# Minibinder design against a Bradyrhizobium dihydrodipicolinate synthase family protein

Target sequence: MTTHVNPASWLSGYIADLPTPFDEQAELDLGAFAALCERQIDAGASAIVVGETAGEASTLTADEKVRLIRCAVGTARGRVRVIAGAGSNSTDRAIELTMRAEGAGADAVLSVAPYYNKPMQNGIIAHFRAIAACTALPIILHDIPARTARPLADETIAALARGPNSLWV

Starting binder: SPNARIPMIIIRRAKNGKLVIIIIVETPEGREIHVLLEQEDGEFVEIQVTLEELKELLKENSQ

Backbone model:
Amino acid sequence: MTTHVNPASWLSGYIADLPTPFDEQAELDLGAFAALCERQIDAGASAIVVGETAGEASTLTADEKVRLIRCAVGTARGRVRVIAGAGSNSTDRAIELTMRAEGAGADAVLSVAPYYNKPMQNGIIAHFRAIAACTALPIILHDIPARTARPLADETIAALARGPNSLWV
Amino acid sequence: SPNARIPMIIIRRAKNGKLVIIIIVETPEGREIHVLLEQEDGEFVEIQVTLEELKELLKENSQ
């Protein structure tokens, strides 16, 4: 077994979910946001999450998200990983958000499973495979806490772990 | 090792509320599956598993 970069070291550390500050004119307060980033890095964060805080994520324009990500990346200067929220119930929208986050310099994207009453597992697999095909970034999938629906099925996780199956190339 | 890629990281909670973090690593030699299991003390144990071992681990930790 060769020694790889431990992909888990930052995942098990303190991951700070940052709120988005606005000034008195309801514009992004990037100075305050940079200060929030610095404070969490100084507190020992291994990663910071940008643009995922509930409620705020739905009101951010694409340009605002990009500006937040760029501010976080510039402030971090490689000291922590920058994780950008890029999930959507629409696969096309999730791809767009993911590509924008990559272009802005994020180190990973957080993408929640699509919310439906009873989501089809093959639809979930196709959704995340399409997102994975559009980026070189790690895609972080997290269970959906807002529903009583069960988490990803074990078979879905196994299918995603196997990949698009090189035998089908 | 410089050509390793991480296409996907899957985070789920086991029935007991502990995190199970599944990290997919692509190397020139093939695909590796690493799992971080949160322990009662908040520490993580890292193991590398085959796909079949992952399936068994998921079954043991399913909700």

All structures and effects on binding described here are computational predictions, not measurements.

## Round 1: I10V

I10V left the modelled interaction about the same, and the starting design remained the parent. In the binder's first strand, Ile10 had packed against target Leu141, Ile157 and Leu160. The shorter valine reached only Ile157, suggesting that the other contacts were dispensable here.

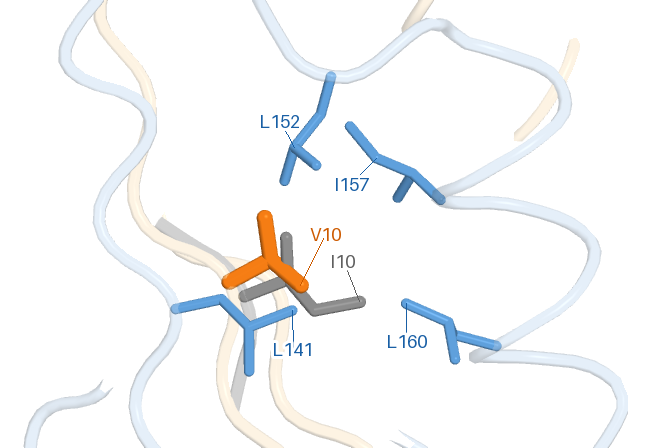
I10V near target Leu141, Ile157 and Leu160, with the old side chain gray, the new one orange and target residues blue. In every panel, a dashed line is a polar contact in that particular model; the discussion ignores those that don't recur across predictions.

## Round 2: I11R

I11R came out level in the prediction and was not kept. Arginine lost the isoleucine's contact with target His142 but still touched Ile140 and hydrogen-bonded, backbone to backbone, with Leu141. Such strand pairing needs no particular side chain, which may explain the tolerance.

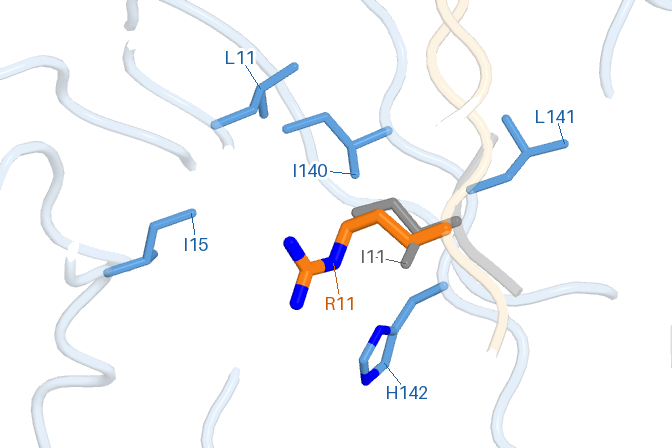
I11R beside target Ile140, Leu141 and His142.

## Round 3: E38Q+S62R

With E38Q+S62R, the modelled interaction got stronger, giving a new parent. Binder position 38, in the third strand, had no lasting target contact either way. Near the binder's C-terminus, Ser62 had only grazed target Asp154, whereas the long, positive arginine formed a salt bridge with it. Binder Arg12 also gained a hydrogen bond to the backbone of target Leu152 while leaving Ile157. The salt bridge is a plausible cause, but neither swap was tested alone.

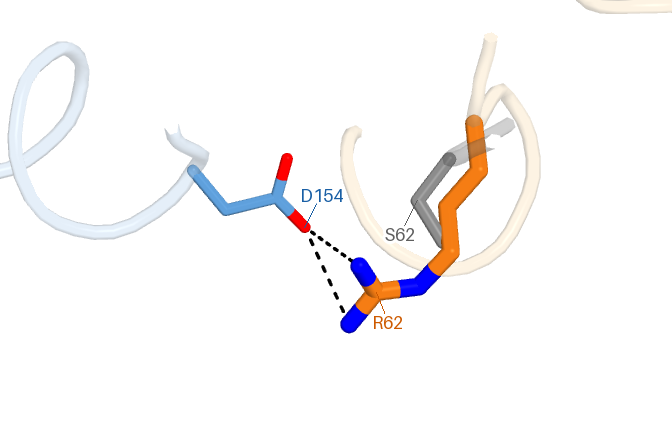
S62R beside target Asp154.

## Round 4: P7W

P7W came out behind in the prediction and was dropped. In the loop before the binder's first strand, tryptophan kept the proline's backbone hydrogen bond with target Ile139 and added packing on Ala132. However, binder Met8 lost target Phe128. The bulky ring may have disturbed its neighbour, or proline's rigidity may have mattered.

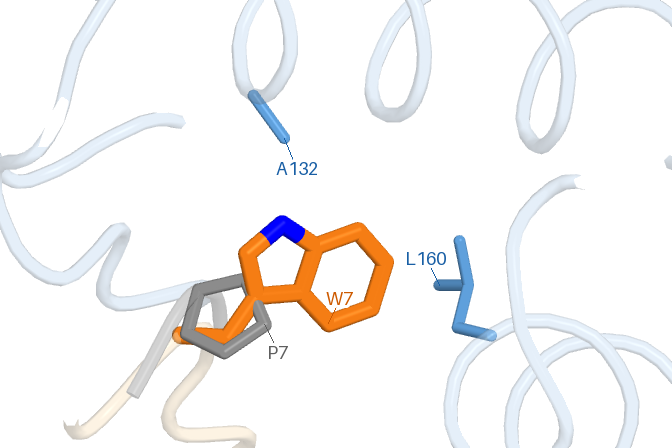
P7W with target Ala132 and Leu160.

## Round 5: T27V+F44V

T27V+F44V fell far behind in the prediction and was discarded. Binder Thr27, in the second strand, had made no consistent target contact, while Phe44, in the fourth, had rested on target Ser12. The variant could not be placed on the target with confidence. Shrinking the phenylalanine may have weakened the interface or the binder's fold, but the two swaps could not be separated.

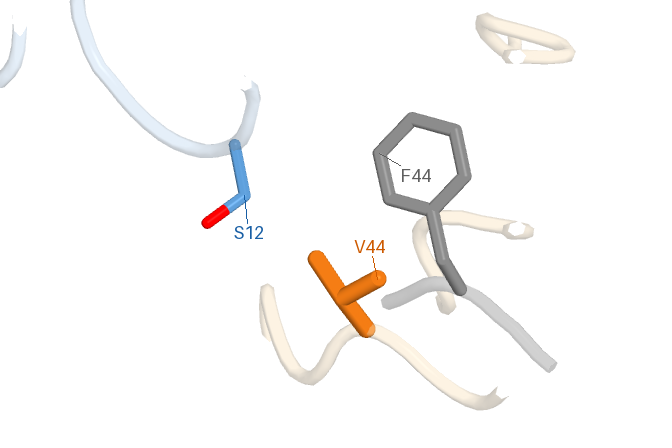
F44V beside target Ser12.

## Round 6: I6L

The modelled interaction got weaker with I6L, so the parent stood. In the binder's opening loop, Ile6 had packed on target Pro138. Leucine kept that contact and also touched target Pro7, so the contacts did not explain the decline.

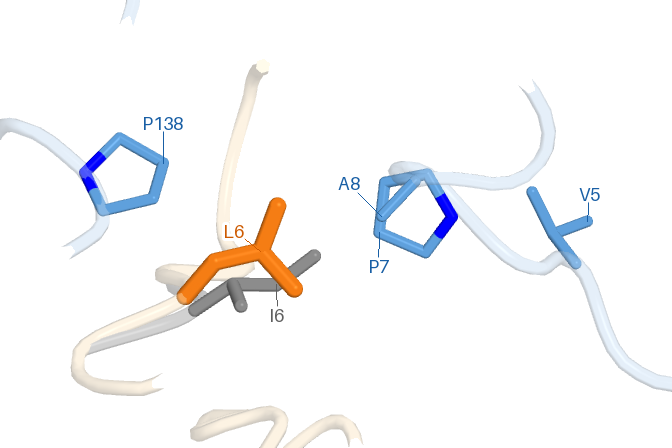
I6L near target Pro7 and Pro138.

## Round 7: M8F

M8F came out ahead in the prediction and became the parent. In the binder's first strand, Met8 had touched target Phe128, Leu141 and Leu160. Phenylalanine kept Phe128 and Leu160 and exchanged Leu141 for Ala132 and Ile139. A broad, rigid ring probably filled this hydrophobic patch between the target's helices and strand better than flexible methionine. Nearby, binder Ile9 gained target Pro138, while binder Ile10 lost Leu141 and Leu160.

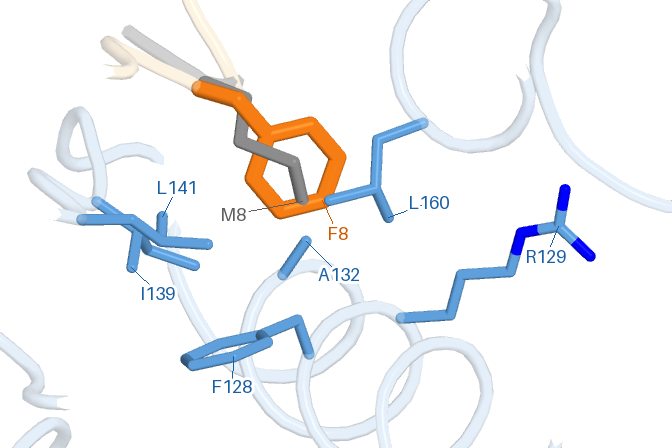
M8F among target Phe128, Ala132, Ile139, Leu141 and Leu160.

## Round 8: R62H

R62H made no clear difference to the prediction, and arginine stayed. Histidine replaced the salt bridge to target Asp154 with a hydrogen bond, suggesting that a polar partner could serve here without a full positive charge.

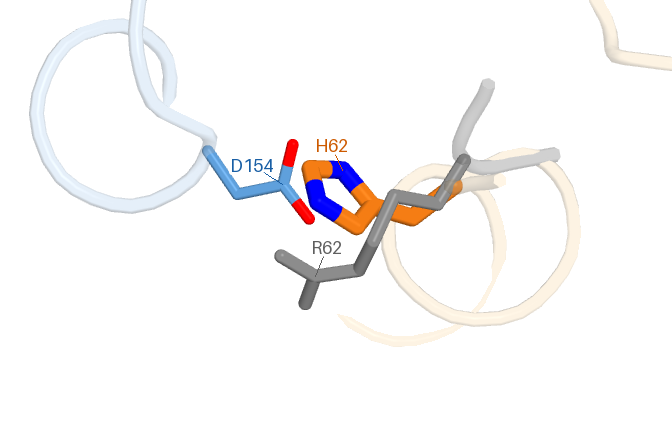
R62H beside target Asp154.

## Round 9: R13Q

R13Q strengthened the modelled interaction and was carried forward. Binder Arg13, in the first strand, had held no stable target contact. Glutamine made a backbone-to-backbone hydrogen bond with target Asp143 and packed on Ile144. Binder Gln63 also bonded to the Asp143 backbone, and binder Ile9 and Ile10 picked up target Trp10 and Leu141, respectively. The smaller, neutral side chain may have let the strands pair further along.

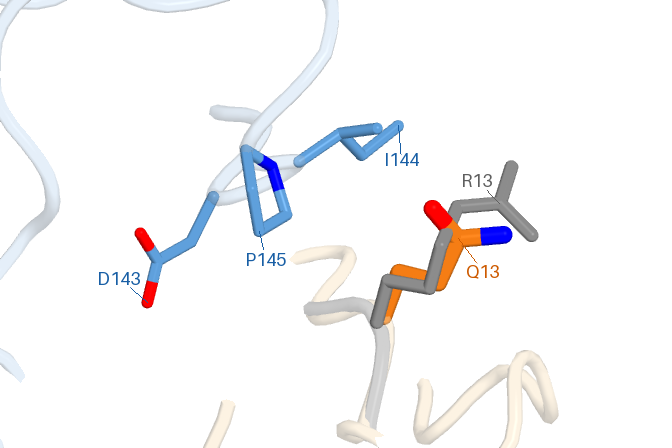
R13Q near target Asp143, Ile144 and Pro145.

## Round 10: L36R

L36R finished even with the parent in the prediction and was set aside. In the binder's third strand, arginine traded the leucine's packing on target Leu11 for a hydrogen bond to the backbone of target Ala8. Binder Ile21 and Ile23 also left Leu11, so the polar contact may have offset lost hydrophobic packing.

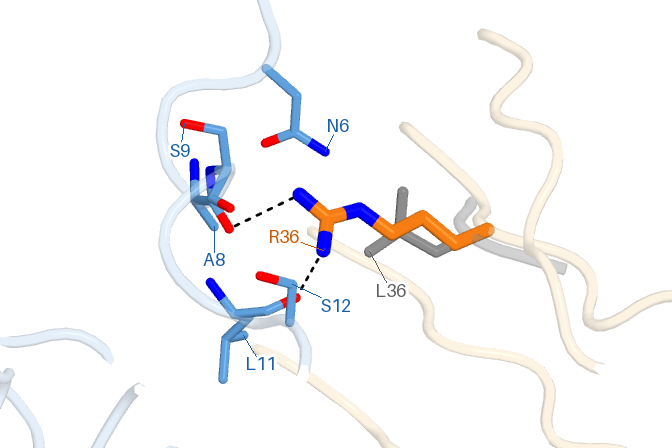
L36R near target Ala8 and Leu11.

## Round 11: F8Y

The modelled interaction held steady with F8Y, and phenylalanine was retained. Tyrosine packed against the same target residues, Phe128, Ala132, Ile139 and Leu160. The patch apparently accommodated the hydroxyl without rewarding it.

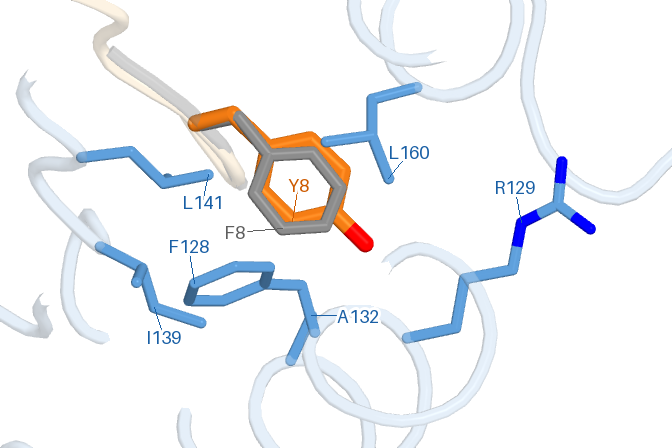
F8Y among target Phe128, Ala132, Ile139 and Leu160.

## Round 12: F8Y+K55E

F8Y+K55E also tied in the prediction, and neither swap was kept. This time tyrosine added a hydrogen bond to the backbone of target Phe128. In the binder's helix, Lys55 had packed on target Ala158, which glutamate only brushed. Binder Gln63 lost its contacts with the side chain of target Asp143. Gains and losses may have cancelled, or each may have been minor.

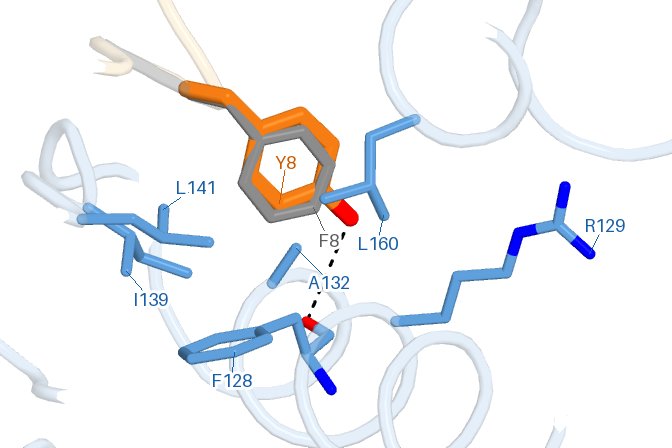
F8Y with target Phe128, Ala132, Ile139 and Leu160.

## Round 13: I23F

I23F moved the prediction little and was not adopted. In the binder's second strand, isoleucine had touched target Leu11, whereas the larger ring lay against Asn6 and Pro7 in the target's N-terminal loop. The packing seemed to have shifted without improving.

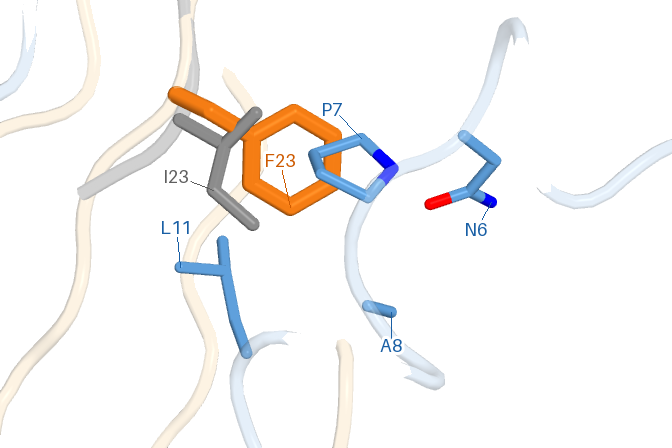
I23F near target Asn6, Pro7 and Leu11.

## Round 14: R31L+E46T

After R31L+E46T, the modelled interaction was essentially unchanged, so the parent stayed. Binder Arg31, in the third strand, had hydrogen-bonded to the backbone of target Leu160 and touched Gly163; leucine, unable to donate a side-chain hydrogen bond, packed on Arg162 instead. In the fourth strand, Glu46 had skimmed target Asn6, while threonine packed on Val5 and Asn6. New packing may have compensated for the lost bond.

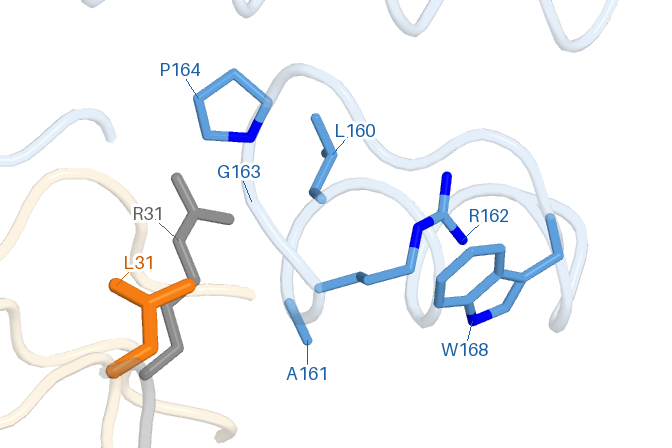
R31L near target Leu160, Arg162 and Gly163.

## Round 15: F8M

F8M weakened the modelled interaction and was rejected. Returning to methionine regained target Leu141 but gave up Ala132 and Ile139, and new contacts from binder Arg31 and Glu46 did not make up for it. This mirrored round 7 and supported a preference for an aromatic ring.

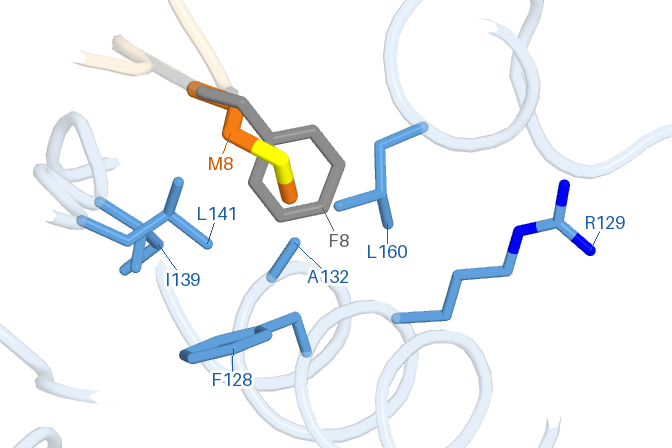
F8M among target Phe128, Ala132, Ile139, Leu141 and Leu160.

## Round 16: R5K

R5K came out neither ahead nor behind in the prediction and was not kept. From the binder's opening loop, Arg5 had hydrogen-bonded to the backbone of target Ala132 and Thr135. Lysine found no lasting partner, suggesting that those bonds contributed little.

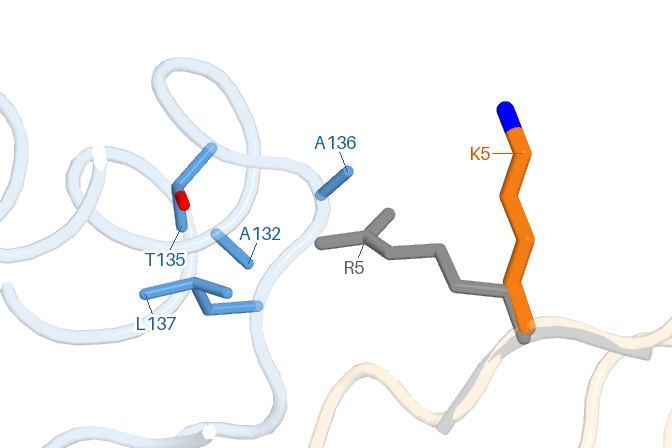
R5K near target Ala132 and Thr135.

## Round 17: F44Y

With F44Y, the modelled interaction stayed comparable, and the parent was retained. Both rings rested on target Ser12, and the hydroxyl added no hydrogen bond to the target. Preserving the aromatic shape was probably enough.

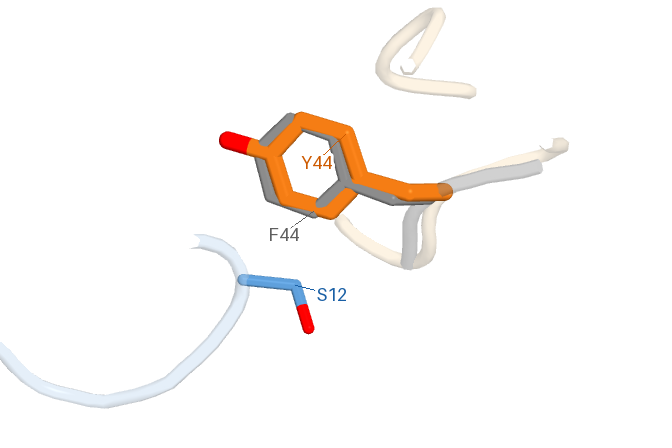
F44Y beside target Ser12.

## Round 18: L51F

L51F matched the parent in the prediction and was left out. From the binder's helix, both leucine and phenylalanine packed on target Ala158 and Arg162, although binder Lys55 lost Ala158. Extra bulk apparently offered no net benefit on this helix face.

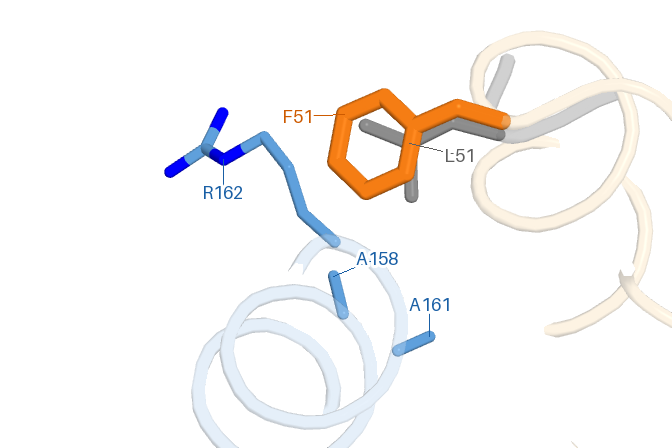
L51F near target Ala158 and Arg162.

## The final design

The best design was the round 9 parent, carrying M8F+R13Q+E38Q+S62R. It came out far ahead of the start in the prediction, with a confidently modelled interface.

Final binder: SPNARIPFIIIRQAKNGKLVIIIIVETPEGREIHVLLQQEDGEFVEIQVTLEELKELLKENRQ

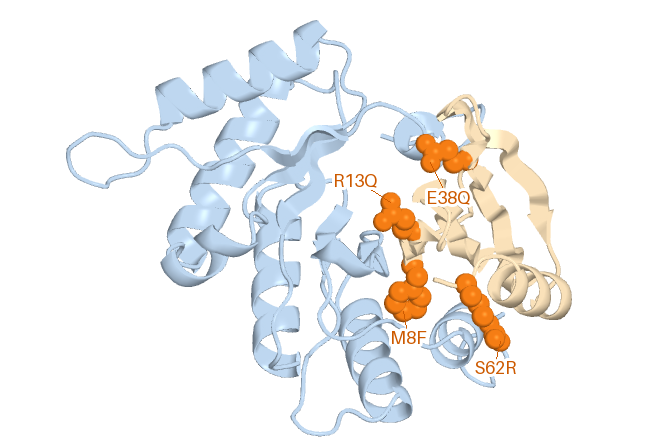
The final complex, with the target pale blue, the binder pale orange and side chains that differ from the start as orange spheres.

## What this target wants

The predictions favored a binder strand paired with the target's Ile139–Asp143 strand through the backbone of binder positions 7, 9, 11 and 13. They preferred an aromatic at binder position 8, phenylalanine or tyrosine, against target Phe128, Ala132, Ile139 and Leu160, and glutamine over arginine at position 13. Binder Ile9, Ile10 and Ile11 supplied hydrophobic packing, although valine at 10 and arginine at 11 were tolerated.

The favored design also met target Asp143 and Asp154 with binder Arg12, and Asp154 with Arg62, where histidine served about equally well. The gain from Arg62 was never separated from that of Gln38. Contacts from binder positions 5, 23, 31, 36, 51 and 55 tolerated the swaps tried, without predicted benefit.

The predictions argued against leucine at binder position 6, tryptophan at 7, methionine at 8 and, most strongly, valines at 27 and 44 together. Until that pair is separated, keeping Thr27 and an aromatic at 44 is the cautious choice.